Minibinder variants against a histidine phosphatase family protein

The target was a histidine phosphatase family protein from uncultured Ruegeria sp., possibly a single domain of it.

Target sequence: MNSNTAIYLLRHGETDWNIQGRRQGHLDSPLTQRGEFQAEKNAMRLRKRMSLDREVAFFASPLGRARQTALIMAKDLGTPEQTIVFGSRLMECSFGIWEGLTTSEIKARYPEEWRARSKDKWNVPAPSGESYADVHARVSAWCEEASLAETNLVVCHGLTSPKIWSLN

Starting binder, the first reference: LKESTRRIKIEPYGLKEDPKDPNSDVAPIINIVITRVTDDDGKDIEVKREFEIFKFDPNADPEILKPITIEEAPDMVLFALSVFINL

Predicted structure:
């Protein structure tokens, strides 16, 4: 038996805290006007790539910036809002007590913790937060349990890990 | 024994790699092919996982896909690969 699965991954648009250089994690700030435009632009690009005549599964992080992005895209793609499946396992990495702080503030207040995580983001979480290994585990569990269709739209967050492939 | 093939295509959007390039938020495409051989009970006898990563220009016609290496790929692309390749 053969199957084909298309997955379109969308990062949320620019937020106020992106402009301010503040860690967001599981806290939130609204999309900027530019962030809203980015979501609309990506919806136009997806119209050229996706078949809207077929069943499209639509997943999103429940965090406000991702929800806001998902709602803009649903409107522009003409898909009903109620079809969006929000899953907490798609949320951004939690930065715990660093949330709301700039990098300079984090370095000044938590120099040892900052240094430790900077050496190994995969295994070392922010205080009261998550490591990238934690994020990978919960996103992988989401992926295994999600009812994927032939075409899937997933509104999520940006993630960086320089050593992901070594852990497979 | 049963043989099955699952083909997964991943297209990331909204990457903000270069604000001066209007197309920089389109990331490479990931193609994954997972071939399974299972017994009559559905137990995996053999699983083969292959992938390729391609760069493309979303405005080109016809579409041109240029392969890139893991070392060239953005971290978000590698994260997505590592999640979906285990399907």
């Amino acid at each position: 038996m053969n199957s084909n699965t298309a997955i379109y991954l969308l990062r949320h648009g620019e937020t106020d805290w992106n402009i301010q250089g503040r860690r967001q994690g599981h806290l939130d700030s609204p999309l900027t006007q530019r962030g809203e435009f980015q979501a609309e632009k990506n919806a136009m690009r997806l119209r050229k790539r996706m078949s809207l005549d077929r069943e499209v599964a639509f997943f999103a992080s429940p965090l406000g910036r991702a929800r806001q992005t998902a709602l803009i895209m649903a409107k522009d793609l003409g898909t009903p809002e109620q079809t969006i499946v929000f899953g907490s396992r798609l949320m951004e990495c939690s930065f715990g007590i660093w949330e709301g702080l700039t990098t300079s503030e984090i370095k000044a207040r938590y120099p040892e913790e900052w240094r430790a995580r900077s050496k190994d983001k995969w295994n070392v979480p922010a205080p009261s937060g998550e490591s990238y290994a934690d994020v990978h585990a919960r996103v992988s569990a989401w992926c295994e349990e999600a009812s994927l269709a032939e075409t899937n739209l997933v509104v999520c967050h940006g993630l960086t890990s320089p050593k992901i492939w070594s852990l497979n | 024994l049963k043989e099955s093939t699952r083909r997964i295509k991943i297209e990331p959007y909204g990457l903000k790699e270069d604000p001066k390039d209007p197309n920089s938020d389109v990331a490479p495409i990931i193609n994954i092919v997972i071939t399974r051989v299972t017994d009559d009970d559905g137990k995996d006898i053999e699983v083969k996982r292959e992938f390729e990563i391609f760069k493309f220009d979303p405005n080109a016609d016809p579409e041109i896909l240029k392969p890139i290496t893991i070392e060239e790929a953005p971290d978000m692309v590698l994260f997505a690969l590592s999640v979906f390749i285990n399907l």

All structures and outcomes here came from computational prediction, and none was measured in an assay.

The first variant, E3K, reversed a charge in the binder's first strand, where Glu3 hydrogen-bonded to target Met1, backbone to backbone. The predicted effect was neutral. Lys3 kept the pairing, which probably depended little on the side chain.

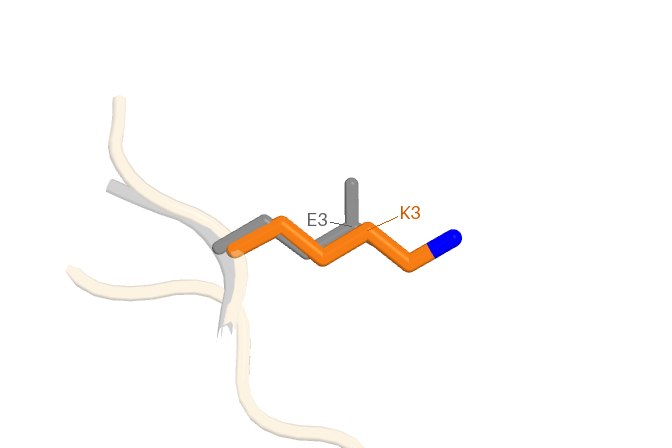
E3K, with the old side chain gray and the new one orange; target residues, blue elsewhere, are too distant to draw. Here and below, any dashes link polar atoms that lie close in one sampled model; some don't hold up in repeat predictions, and the text doesn't count them.

F84L/L87M changed the binder's helix and the loop after it. Phe84 had rested against target Ile7, Leu9, Trp142 and Cys143, and Leu87 against Cys143. The variant underperformed in silico. Leu84 reached only Ile7 and Cys143, while Met87 grazed target Cys143 and Leu148. Looser hydrophobic packing was the likely cost, though either replacement could have been responsible.

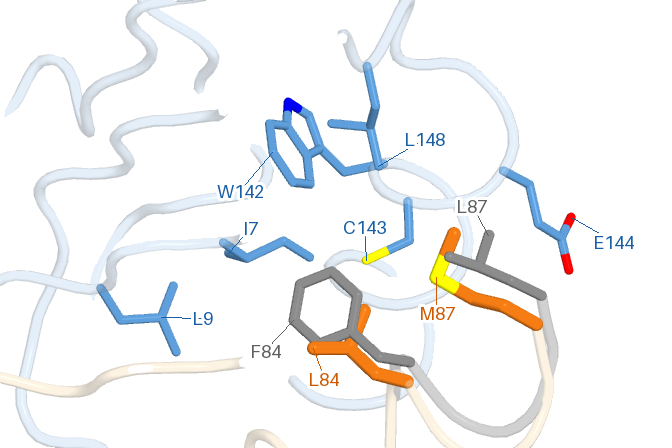
F84L/L87M with target Ile7, Leu9, Trp142, Cys143 and Leu148.

S4D/F84M replaced the same phenylalanine along with first-strand Ser4, which lay against target Met1. The predicted effect was negative. Asp4 kept that contact and added a hydrogen bond to the Met1 backbone, but Met84 lost target Leu9 and Trp142. A flexible chain may have filled the space less well than a ring, although the replacements were not separated.

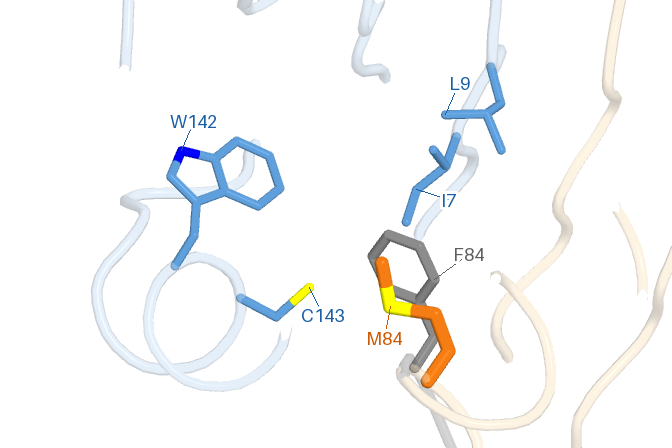
F84M with target Ile7, Leu9, Trp142 and Cys143.

E3A/F84H altered Glu3, paired with target Met1, and again Phe84 in its hydrophobic site. This variant underperformed by a wide margin in silico. The binder shifted, Ala3 only brushed Met1, and His84 had no lasting target contact. A polar ring probably suited the site poorly, though E3A may have contributed.

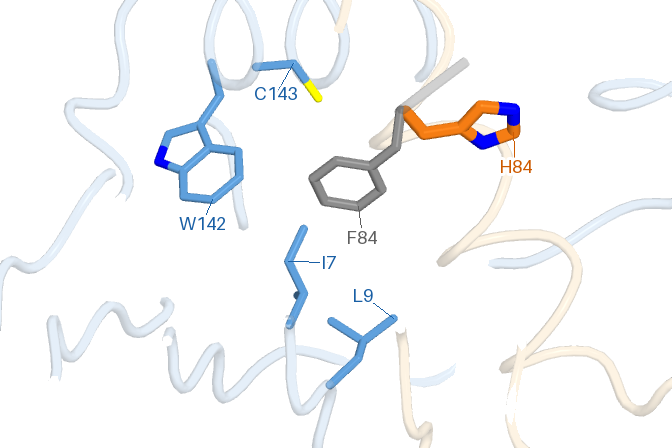
F84H with target Ile7, Leu9, Trp142 and Cys143.

I8P put proline in the first strand, where Ile8 had made only glancing contact with target Thr5 and Ile7. The predicted effect was strongly negative. The binder adopted a different pose, with Pro8 making no stable target contact. Proline lacks an amide hydrogen and restricts the backbone, so it likely distorted the strand that paired with the target.

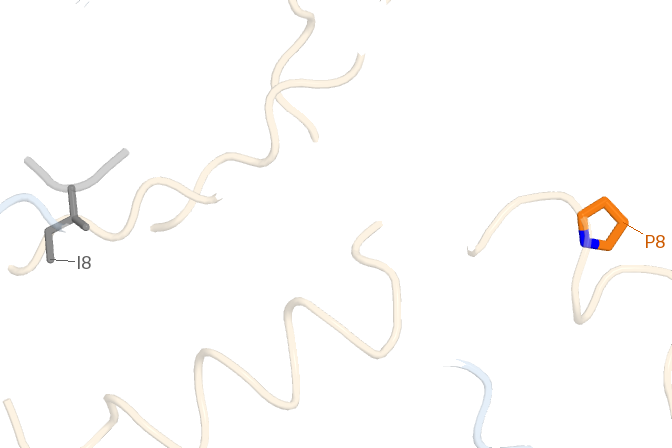
I8P, with the old binder laid onto the new pose and no target residue near enough to draw.

N59E introduced an acid at loop residue Asn59, which skimmed target Lys48. The variant matched the reference in silico. Glu59 merely brushed target Arg45, apparently too loosely for the opposite charges to help.

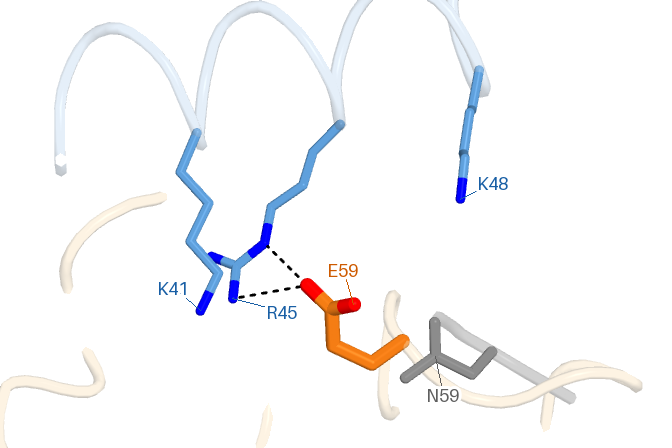
N59E with target Lys41, Arg45 and Lys48.

D25E lengthened loop residue Asp25, which formed salt bridges with target Lys41 and Arg45. The predicted effect was neutral, and the starting binder remained the reference. Glu25 bridged only to Arg45, and binder Val26 lost its contact with that arginine. Keeping an acid near this basic patch may have been sufficient.

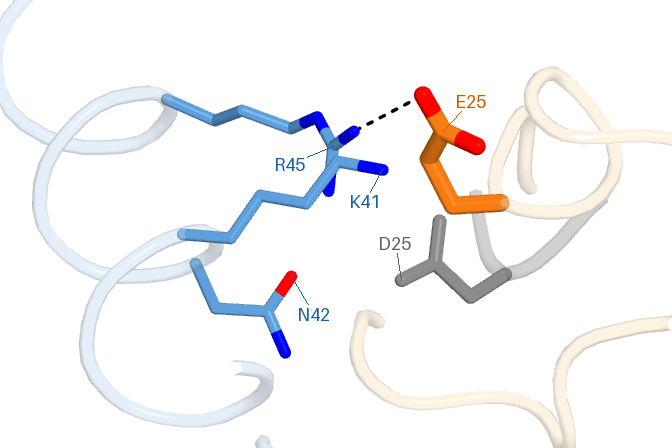
D25E with target Lys41, Asn42 and Arg45.

D25E/P28F combined that replacement of the salt-bridging aspartate with one at second-strand Pro28, which had no consistent target contact. The pair outperformed in silico and became the reference. Glu25 bridged to both target Lys41 and Arg45, while Phe28 stayed out of the interface. Binder Tyr13 gained packing and a hydrogen bond with target Arg49 but left Leu46, and binder Pro58 met target Arg45 as Val26 lost it. Binder Lys9 no longer sat near the like-charged Arg49. Since D25E alone had been neutral, P28F probably helped indirectly, perhaps by relaxing the strand, either on its own or together with Glu25.

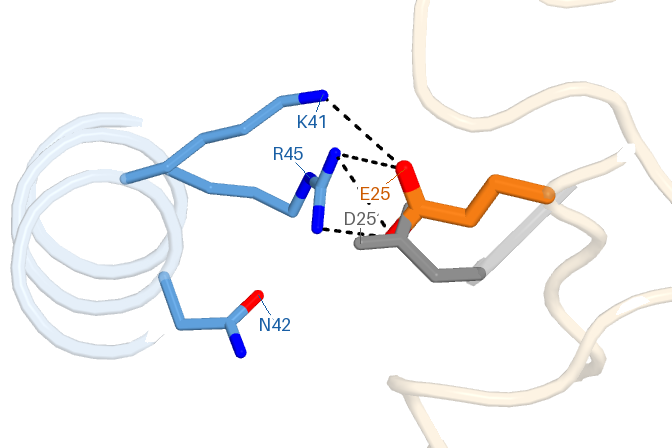
D25E in the D25E/P28F variant, with target Lys41, Asn42 and Arg45.

L78S/V83I altered the helix, where Leu78 grazed target Leu167 and Val83 sat against Val139 and Cys143. The variant was level with the new reference in silico. Ile83 additionally reached target His136 and Ser140, and Ser78 lightly touched Trp165. The broader contact either added little or was offset by the loss of leucine.

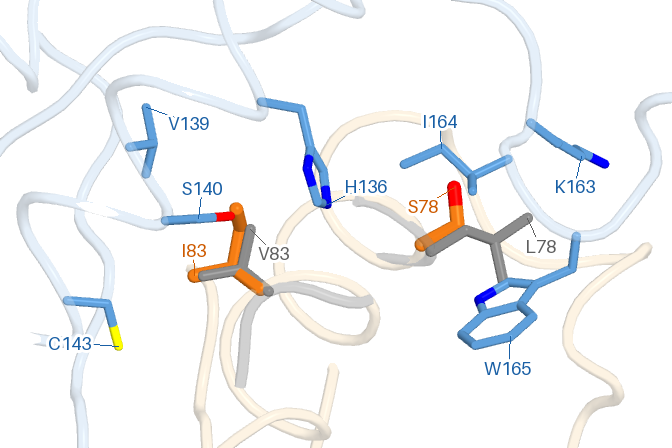
L78S/V83I with target His136, Val139, Ser140, Cys143 and Trp165.

E11Q neutralized first-strand Glu11, which paired with the backbone of target Ile7 and Leu9, leaned on Tyr8 and formed a salt bridge with Arg49. The predicted effect was negative. Gln11 kept the pairing and the Tyr8 contact but offered Arg49 only a hydrogen bond, suggesting that the charge itself mattered here.

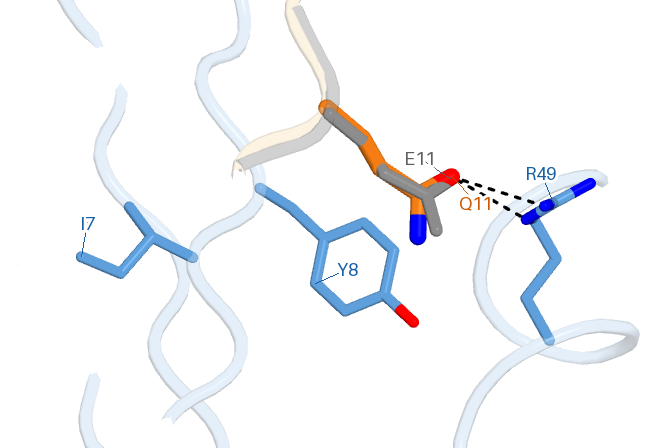
E11Q with target Ile7, Tyr8 and Arg49.

F56H exchanged rings in the third strand, where Phe56 was by then only marginally in contact with target Arg49. The prediction was essentially unchanged. His56 was just as peripheral, which probably explained why a more polar ring was tolerated.

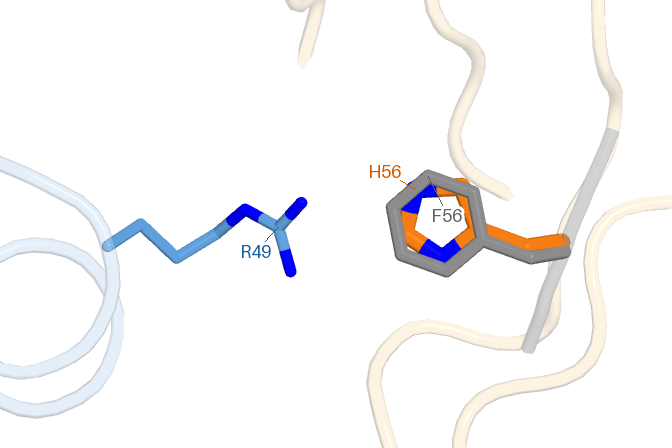
F56H with target Arg49.

P12I replaced first-strand Pro12, which scarcely reached target Leu9. The predicted effect was positive, and the variant became the reference, carrying D25E/P28F with it. Ile12 settled against Leu9, binder Leu15 met target Arg11, and binder Tyr13 traded target Leu10 for Leu46. Isoleucine is hydrophobic and favors extended strands, so it plausibly improved both the packing and the backbone shape between the pairing residues Glu11 and Tyr13.

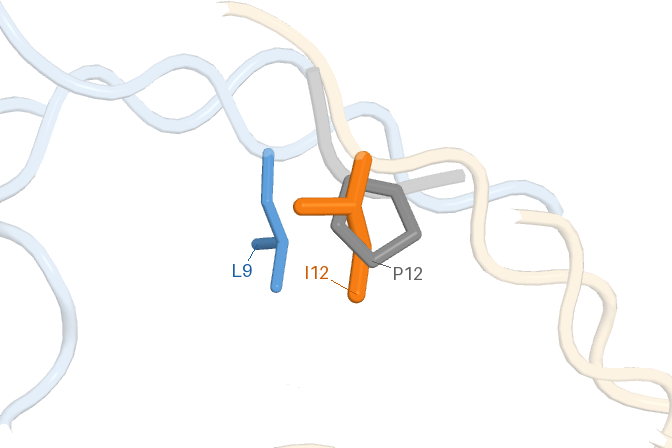
P12I with target Leu9.

E63I put a hydrophobic side chain in place of loop residue Glu63, another salt-bridge partner of target Arg49. In silico, the variant performed like the reference. Ile63 hardly reached the arginine, binder Tyr13 lost packing with target Arg45 and Arg49, and binder Lys9 gained a hydrogen bond to target Tyr8. This bridge seemed more dispensable than that of Glu11.

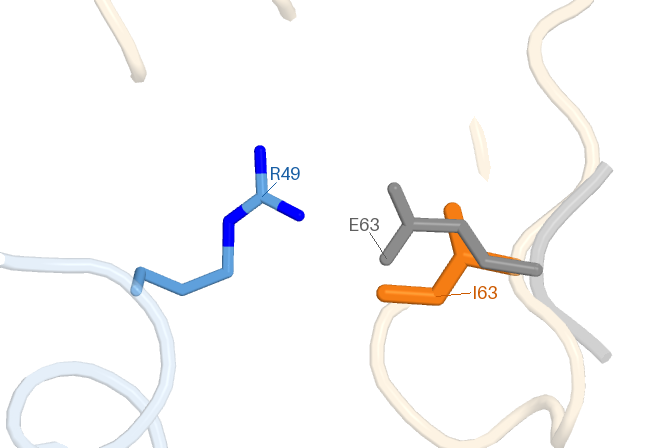
E63I with target Arg49.

Y13F/L87F removed the hydroxyl of first-strand Tyr13 and enlarged Leu87, a neighbor of target Cys143. The tyrosine had paired with the backbone of target Leu9 and Arg11, lain against Arg45, Leu46 and Arg49, and hydrogen-bonded to Arg49. The predicted effect was neutral. Phe13 kept everything except the bond to Arg49, and Phe87 added target Leu148. The ring may have mattered more than the hydroxyl, unless Phe87 compensated.

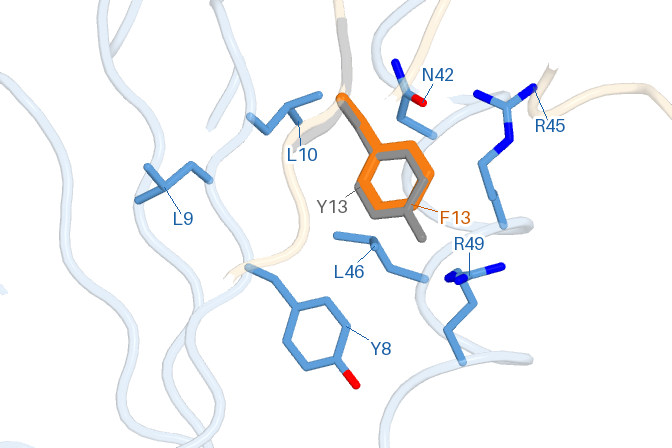
Y13F with target Leu9, Arg45, Leu46 and Arg49.

F79V/S82L redistributed bulk along the helix. Phe79 had covered target Val135, His136, Val139 and Leu159, while Ser82 hydrogen-bonded to His136 and touched Trp165. The variant roughly tied with the reference in silico. Val79 retained only Leu159, but Leu82 reached target Trp122 and made a backbone hydrogen bond to His136. Binder Asp75 gained a salt bridge to target Lys121 and a hydrogen bond to Tyr132. These gains may have balanced the lost ring.

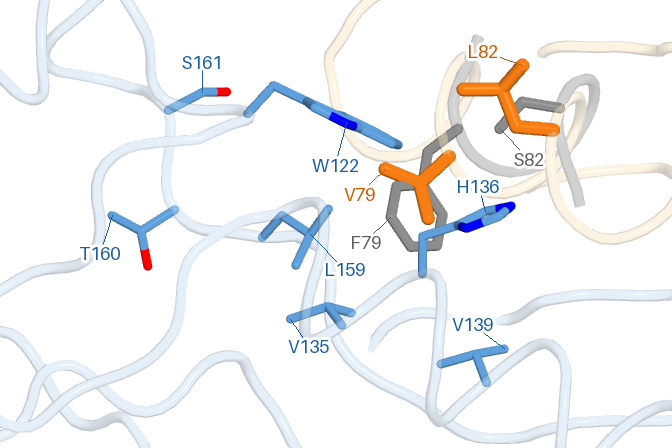
F79V/S82L with target Trp122, Val135, His136, Val139 and Leu159.

D75S removed the charge of helix residue Asp75, which rested on target Ser161. The predicted effect was neutral. Ser75 hydrogen-bonded to the backbone of target Ser161, Pro162 and Lys163 and contacted Ile164. The contacts did not explain the lack of a gain.

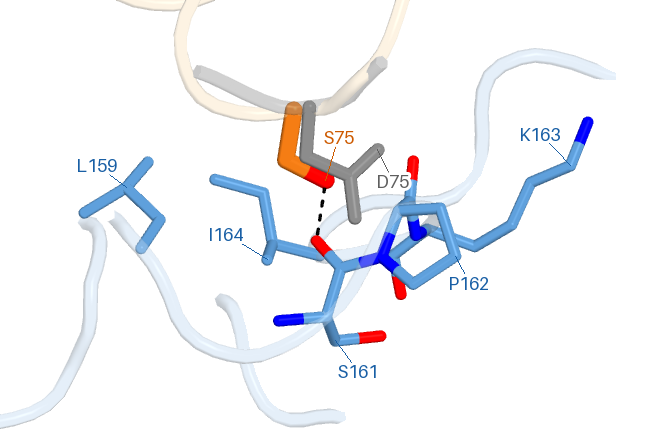
D75S with target Ser161, Pro162, Lys163 and Ile164.

The best design overall was P12I/D25E/P28F, which far outperformed the starting binder in silico.

Final sequence: LKESTRRIKIEIYGLKEDPKDPNSEVAFIINIVITRVTDDDGKDIEVKREFEIFKFDPNADPEILKPITIEEAPDMVLFALSVFINL

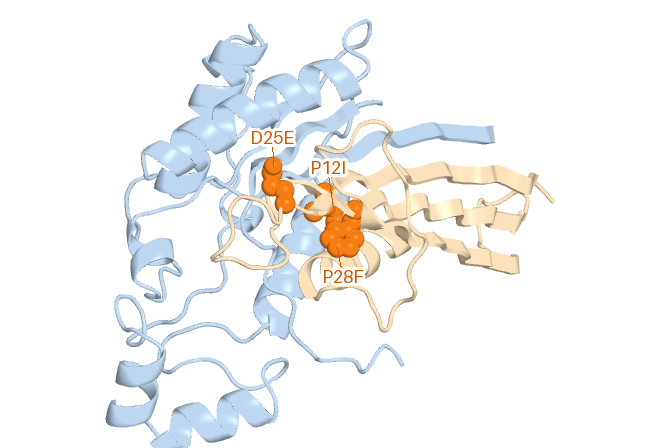
The final complex, with the target pale blue, the binder pale orange and the P12I/D25E/P28F side chains as orange spheres.

The predictions favored a binder whose first strand, from Thr5 to Tyr13, paired with the target backbone from Met1 to Arg11. Along it, they preferred isoleucine to proline at position 12, against target Leu9, and an acid at 11, facing Arg49. Either tyrosine or phenylalanine served at 13, and either acid at 25 beside target Lys41 and Arg45. On the helix, they favored phenylalanine at 84, against target Ile7 and Cys143, although it was never replaced alone. Binder positions 79, 83 and 87 accepted other hydrophobic side chains in the combinations tried.

The predictions argued against proline in the binder's strands, neutralizing Glu11, and non-aromatic or polar side chains at 84. Positions 3, 56, 59, 63 and 75 tolerated the single replacements tried, and extra contacts alone did not ensure better predicted binding.